Engineer: The target is [ribosomal protein bS18]-alanine N-acetyltransferase from Pseudomonadota: MARRPEEFTRAFSPERMMLSDISEVVALEQSVSPTPWSKTIFTDCLKAGYECWVLRSPEVFGYLIFASAAQESHLLNIAIHPDSQGRGFGSSFLEFAISLAAKEGADRLFLEVRPSNSSARALYQKKDFRFLGRRPNYYGRPAKEDALVLSLEFKPD

The starting design is an 87-residue minibinder: MKTVRASGIEYYEKNKPMSISIILLEDGEFFGARIELEEDKAKITIYKGNKEIASAEVPREEVEDEEKIEKVFEKNFGMKVIPLPKR

In silico complex, binder last:
Amino acid sequence: MARRPEEFTRAFSPERMMLSDISEVVALEQSVSPTPWSKTIFTDCLKAGYECWVLRSPEVFGYLIFASAAQESHLLNIAIHPDSQGRGFGSSFLEFAISLAAKEGADRLFLEVRPSNSSARALYQKKDFRFLGRRPNYYGRPAKEDALVLSLEFKPD
Amino acid sequence: MKTVRASGIEYYEKNKPMSISIILLEDGEFFGARIELEEDKAKITIYKGNKEIASAEVPREEVEDEEKIEKVFEKNFGMKVIPLPKR
Repeated sequence: MARRPEEFTRAFSPERMMLSDISEVVALEQSVSPTPWSKTIFTDCLKAGYECWVLRSPEVFGYLIFASAAQESHLLNIAIHPDSQGRGFGSSFLEFAISLAAKEGADRLFLEVRPSNSSARALYQKKDFRFLGRRPNYYGRPAKEDALVLSLEFKPD
Repeated sequence: MKTVRASGIEYYEKNKPMSISIILLEDGEFFGARIELEEDKAKITIYKGNKEIASAEVPREEVEDEEKIEKVFEKNFGMKVIPLPKR
């Protein structure tokens, strides 16, 4: 009996996050983050009009949240379900966010990442994010880590 | 006094003028903040979307680190800033 990988039935088709997605998003967040966002934080982002997006097939297997103000965008959360990682979904979702931030007129896109998150760092390097600085002891769990602050410039000048 | 959750703070090289952007979230509403550094002072502007709704100028030394920035927001805008949980 041949087992079909999820990649054969899943496509990259971002959809706007809805309140009905929140329970699945929270469950996924709890499975991938040592410091998960609460249901209230996700709900607040939706109500505030942040860019909140999901990948479904049909259950949620990825989400993306970013917000823009003052001509700058901030990638606040991005996750792909572990069973779907390593298949290009993270890269495609990041490109989607970059495209939206540029369309909104942002001059740059910022994010923070743990030094220990090697897969995310590799992804961001491939997309030409540049190192700006370090926030000392920014993350407290599971262990103290600095945050690496990265940016992608849309307009060099 | 409002408690806002902040994210998106950047650091840059100590000897250059730079803008620092902060996204603030309060009870399903968000604001942007921009800190523009000049030689002796910093201008802080609060936005709702792209619309400026408040501003203040402070000595540049008052925005040298996160603790000082938090005090400036409390004093000048009545905002108690706490960070969003980090992913």

How does it sit on the target?

Analyst: All structures and binding changes here are computed, not measured. The binder lays its strands against the target, with its I23, L25 and F30 around target Y50. Binder S21 and R34 make polar contacts with target E72. The binder's tail, L84 to R87, runs past target I41, W37, T35 and N77.

Engineer: Each step is compared with the running best, for now the starting design. What does R34->E do in the binder's third strand?

Analyst: It is predicted to weaken binding. The arginine forms a salt bridge with target E72, though it also lies near the positive target R108. Glutamate would face E72 with a like charge, a plausible cost, but the variant has no reliable pose to check.

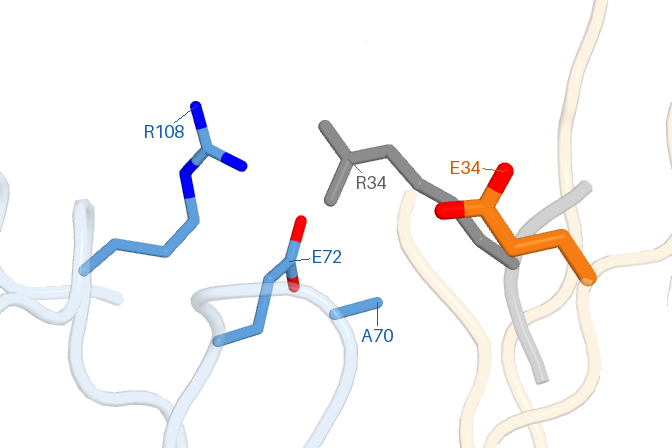
Binder R34->E, with the old side chain gray, the new one orange, and target A70, E72 and R108 blue. Throughout, dashed lines are the polar contacts of just the one model drawn; the text counts only contacts that most of the models share.

Engineer: And R34->G at the same position?

Analyst: Computed binding goes down. Glycine gives up the salt bridge, offers no side chain in exchange and may loosen the strand. That combination is only an inference, since the variant's placement is uncertain.

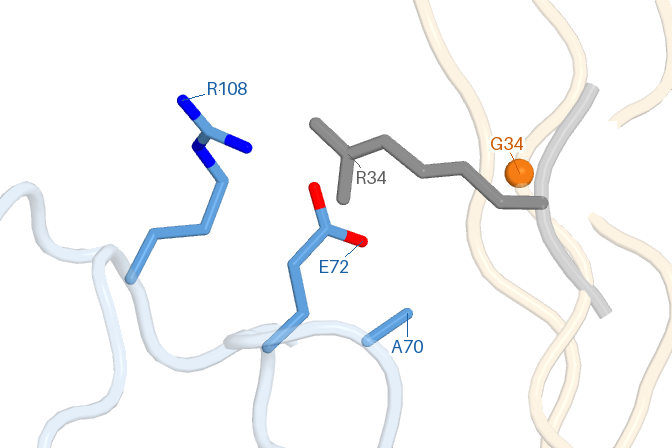
Binder R34->G beside target A70, E72 and R108.

Engineer: What about D27->T, in a binder loop?

Analyst: Predicted binding is about the same, so the starting design stays. The aspartate only grazes target D44, which suggests there is little to lose. Where the threonine would sit is unclear.

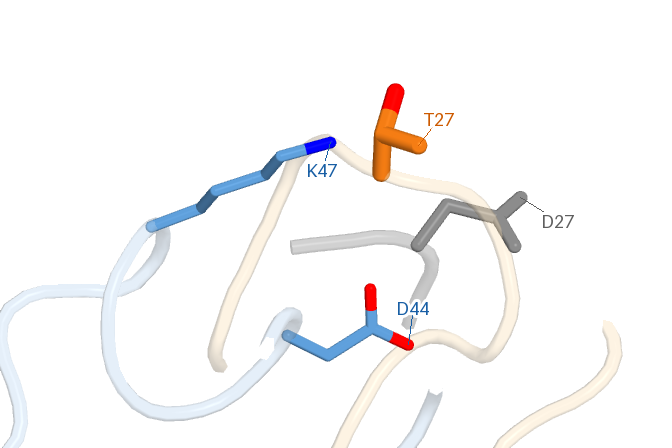
Binder D27->T, laid onto the earlier pose, near target D44 and K47.

Engineer: Suppose the binder takes Y12->D in a loop together with L25->V in its second strand.

Analyst: The predicted effect is negative. Binder Y12 rests against target L132, and L25 against target D44, C45 and Y50. Both replacements are shorter and could give up nonpolar contact, but there is no dependable pose, and neither mutation can be blamed alone.

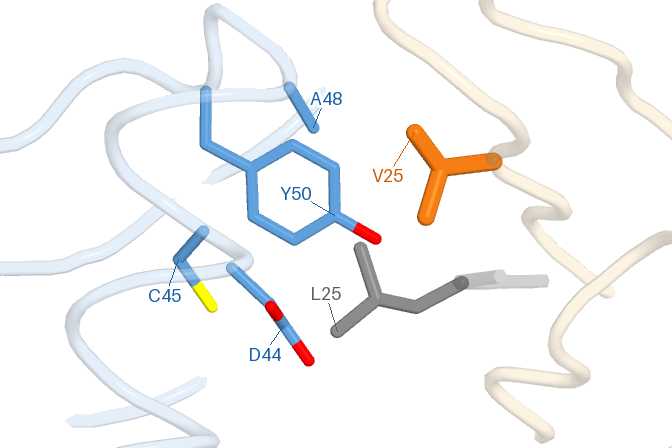
Binder L25->V with target D44, C45, A48 and Y50.

Engineer: How does G8->A fare in the binder's first strand?

Analyst: Computed binding goes up, and this becomes the running best. Glycine only brushes target H74 and E112, whereas alanine hydrogen bonds through its backbone to target R135. Binder S21 also gains contacts with target H74 and F110. Binder Y11 meets target R108, and binder R34 no longer sits close to that like charge. Alanine may steady the strand, since it restricts the backbone more than glycine does.

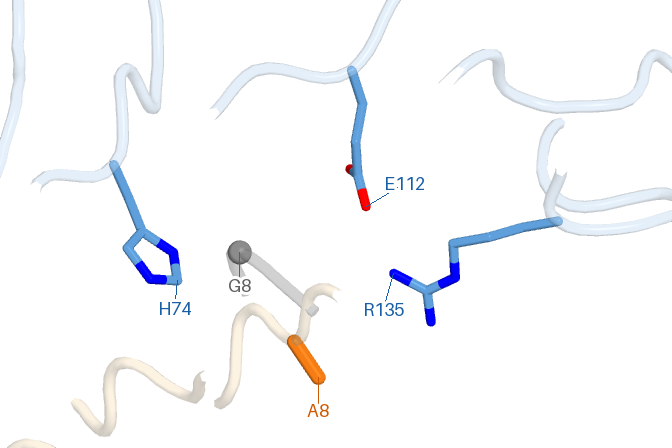
Binder G8->A with target H74, E112 and R135.

Engineer: With A8 carried forward, what does the neighboring I9->P do?

Analyst: That variant is predicted to bind more weakly. Isoleucine lies against target H74, F110 and E112, while proline merely skims target R135. Binder Y11 and S21 also lose their hold on target F110. Proline lacks the backbone NH used in strand pairing, so it may disturb its neighbors as well.

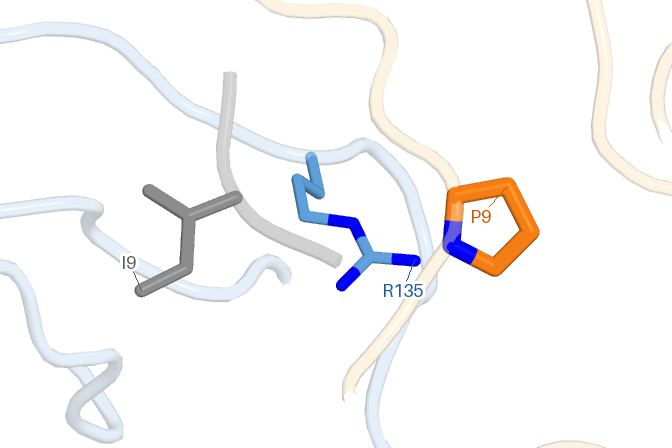
Binder I9->P near target R135, with the old binder laid onto the new pose.

Engineer: What happens with K86->E in the binder's tail?

Analyst: Computed binding hardly moves, and lysine stays. Both residues make a backbone hydrogen bond to target T35 and lie against target Y138 and Y139. Glutamate adds a salt bridge to target R114 and hydrogen bonds to the target backbone at G140 and R141. However, binder S21 leaves target F110 and binder R34 is again near target R108, which may offset those gains.

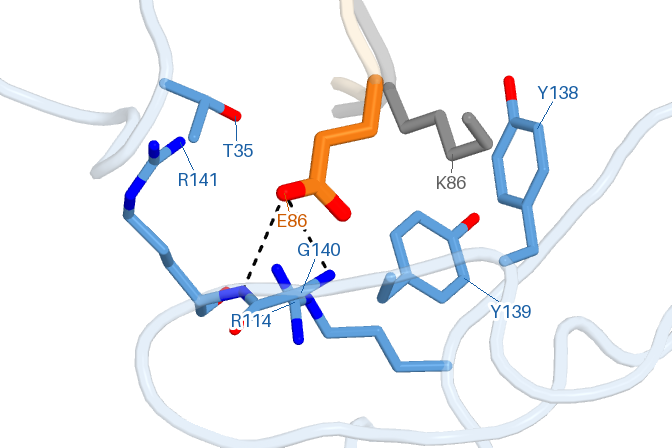
Binder K86->E among target T35, R114, Y138, Y139, G140 and R141.

Engineer: And a step pairing L25->F in the binder's second strand with N50->G in a loop?

Analyst: The pair is predicted to weaken binding. In the running best, L25 fits against target D44, C45 and Y50, and N50 hydrogen bonds to the target backbone at A70 and Q71. The ring might crowd its site, or glycine might forfeit those bonds. The variant cannot be placed with confidence, and the two effects are not separated.

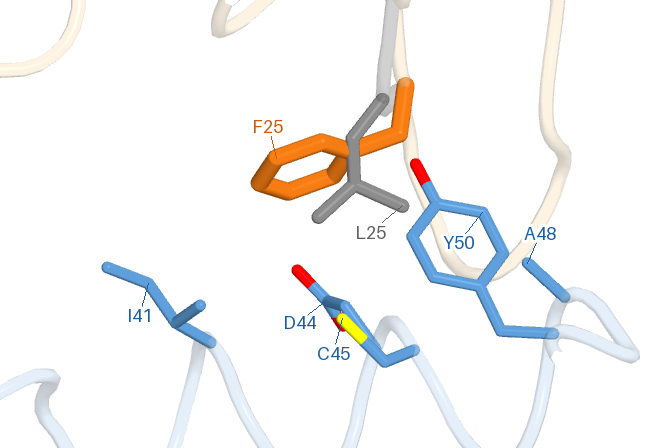
Binder L25->F, laid onto the earlier pose, with target I41, D44, C45, A48 and Y50.

Engineer: What does K16->P do in a binder loop?

Analyst: The predicted effect is roughly neutral, and the mutation is not kept. Neither residue has a lasting contact with the target. Some contacts shift elsewhere, but this loop seems to tolerate proline.

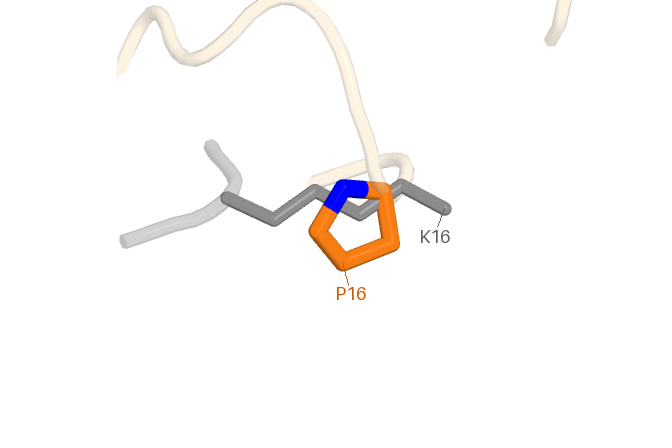
Binder K16->P, with the old binder laid onto the new pose and no target residue close enough to draw.

Engineer: How about I23->H in the binder's second strand?

Analyst: Computed binding goes down sharply. Isoleucine nestles among target Y50, A67 and H74, whose rings and methyl group suit a branched hydrocarbon. Histidine is flat and polar, and may be buried there without hydrogen-bond partners, although no trustworthy pose confirms this.

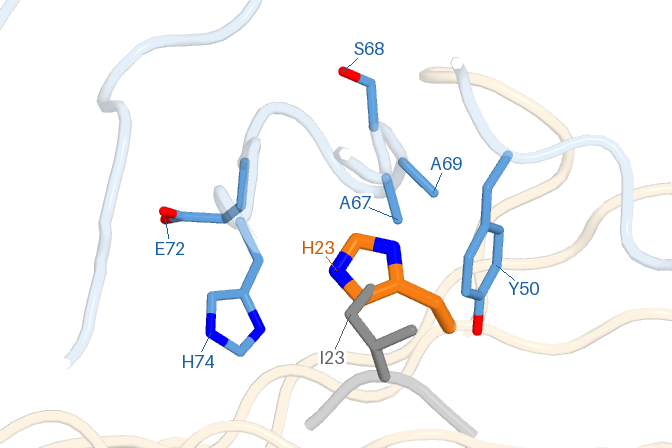
Binder I23->H with target Y50, A67, S68, A69, E72 and H74.

Engineer: And R5->E in the binder's first strand?

Analyst: It is predicted to bind more weakly. The arginine leans on target I41. Glutamate is shorter and would bring a negative charge toward target D44, so lost packing or repulsion could be responsible. Its actual position is unresolved.

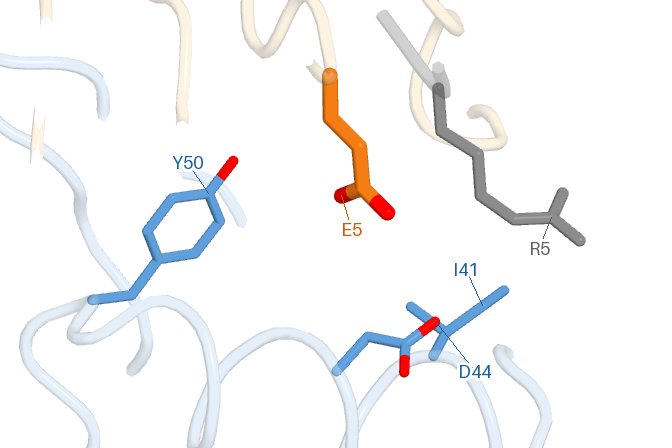
Binder R5->E near target I41, D44 and Y50.

Engineer: Back in the binder's third strand, what does R34->P do?

Analyst: Predicted binding stays about level, so arginine remains. Proline gives up the salt bridge to target E72 and a hydrogen bond to the backbone of target A70, and rests against A70 instead. Elsewhere, binder R5 gains a salt bridge with target D44, and binder F30 reaches target A69. The E72 bridge therefore looks replaceable. These gains may compensate in a way glutamate and glycine cannot, though those variants also lack A8.

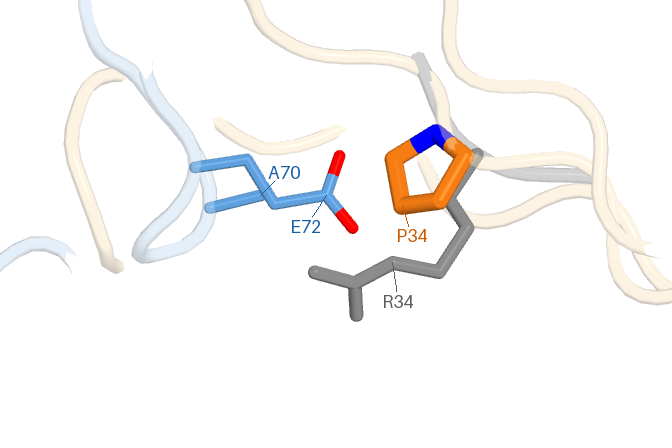
Binder R34->P beside target A70 and E72.

Engineer: What about L84->F in the binder's tail?

Analyst: It is predicted to strengthen binding greatly, and it joins A8 in the running best. Leucine reaches only target I41, whereas phenylalanine spans target W37, I41 and L76. The larger ring probably fills a hydrophobic hollow that leucine leaves partly empty. The binder's strands gain too, with S7 hydrogen bonding to target H74, I23 meeting target A69, and the L24 backbone bonding to target Y50.

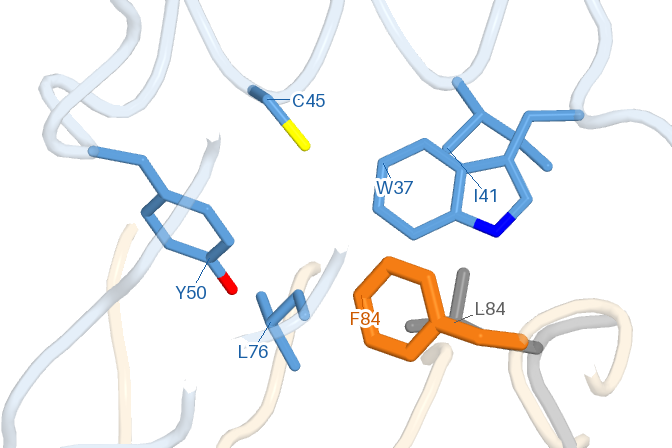
Binder L84->F with target W37, I41, C45, Y50 and L76.

Engineer: From there, how do Y12->L in the binder's loop and R34->Y in its third strand fare together?

Analyst: The predicted effect is strongly negative. Binder position 12 only grazes target L132 with either residue. Tyrosine at 34 lies against target A70 but loses arginine's bonds to A70 and E72, and binder S21 loses its own hydrogen bond to target E72. Stripping both partners from that carboxylate may be costly, but a share for Y12->L cannot be excluded.

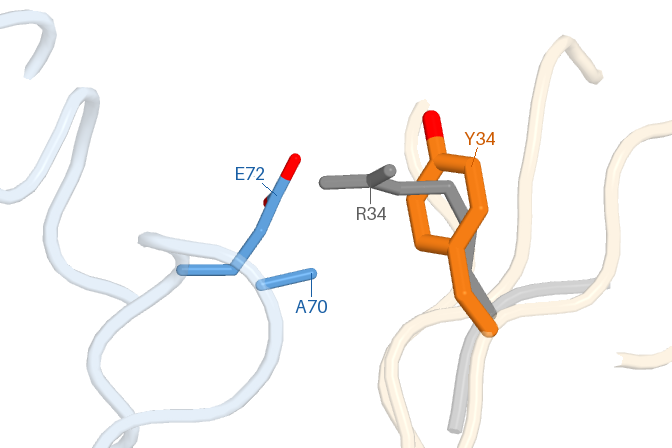
Binder R34->Y beside target A70 and E72.

Engineer: And A8->I with E26->V, in the binder's first and second strands?

Analyst: This variant is predicted to bind more tightly and becomes the running best. Isoleucine loses alanine's backbone bond to target R135 and only brushes target H74 and E112, while binder E10 gains a salt bridge to R135. Binder position 26 has no persistent target contact before or after, and binder I23 and L24 lose contacts with target Y50. These trades do not clearly explain the gain. Both new residues are beta-branched and may favor the strand conformation, but neither can take the credit alone.

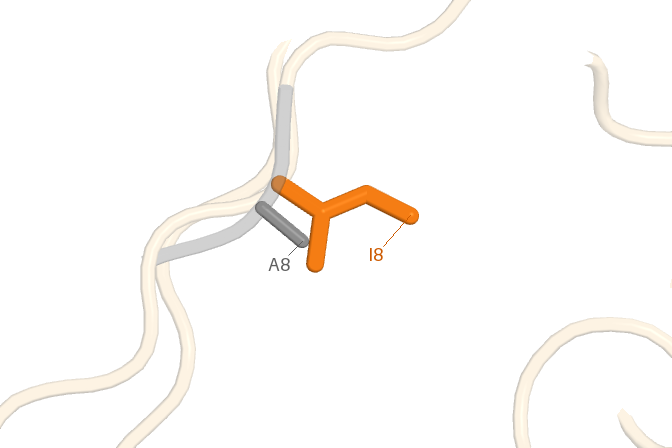
Binder A8->I, with no target residue close enough to draw.

Engineer: Which design comes out best overall?

Analyst: The one carrying G8->I, E26->V and L84->F, which is predicted to bind far more tightly than the start and has a confidently modelled interface: MKTVRASIIEYYEKNKPMSISIILLVDGEFFGARIELEEDKAKITIYKGNKEIASAEVPREEVEDEEKIEKVFEKNFGMKVIPFPKR

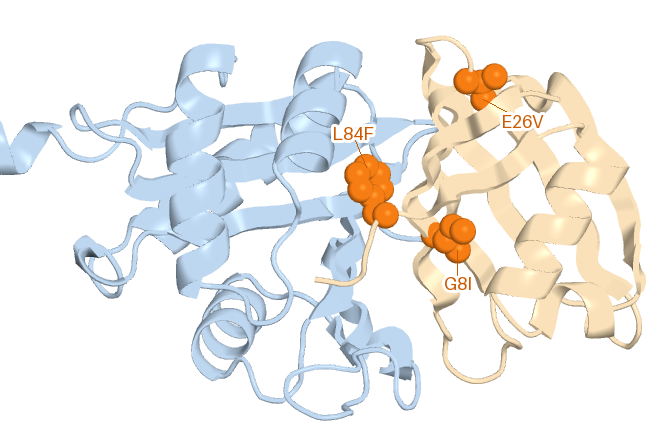
The whole final complex, with the target pale blue, the binder pale orange and the side chains that differ from the start as orange spheres.

Engineer: So what does this target want from a binder?

Analyst: The predictions favor well-fitted hydrophobic side chains. The clearest cases are phenylalanine at binder position 84, against target W37, I41 and L76, and isoleucine at 23, against target A67 and H74. They also favor keeping binder I9 against target H74 and F110, and arginine over glutamate at 5. Alanine is preferred to glycine at 8, and isoleucine there paired with valine at 26 does better still. Around target E72, binder S21 and R34 supply polar partners, although proline at 34 is tolerated.

The predictions argue against histidine at binder position 23, proline at 9, and glutamate or glycine at 34. Binder Y12, L25 and N50 are sensible to retain, though that evidence comes only from paired mutations. Extra polar contacts, as with K86->E, do not by themselves raise computed binding.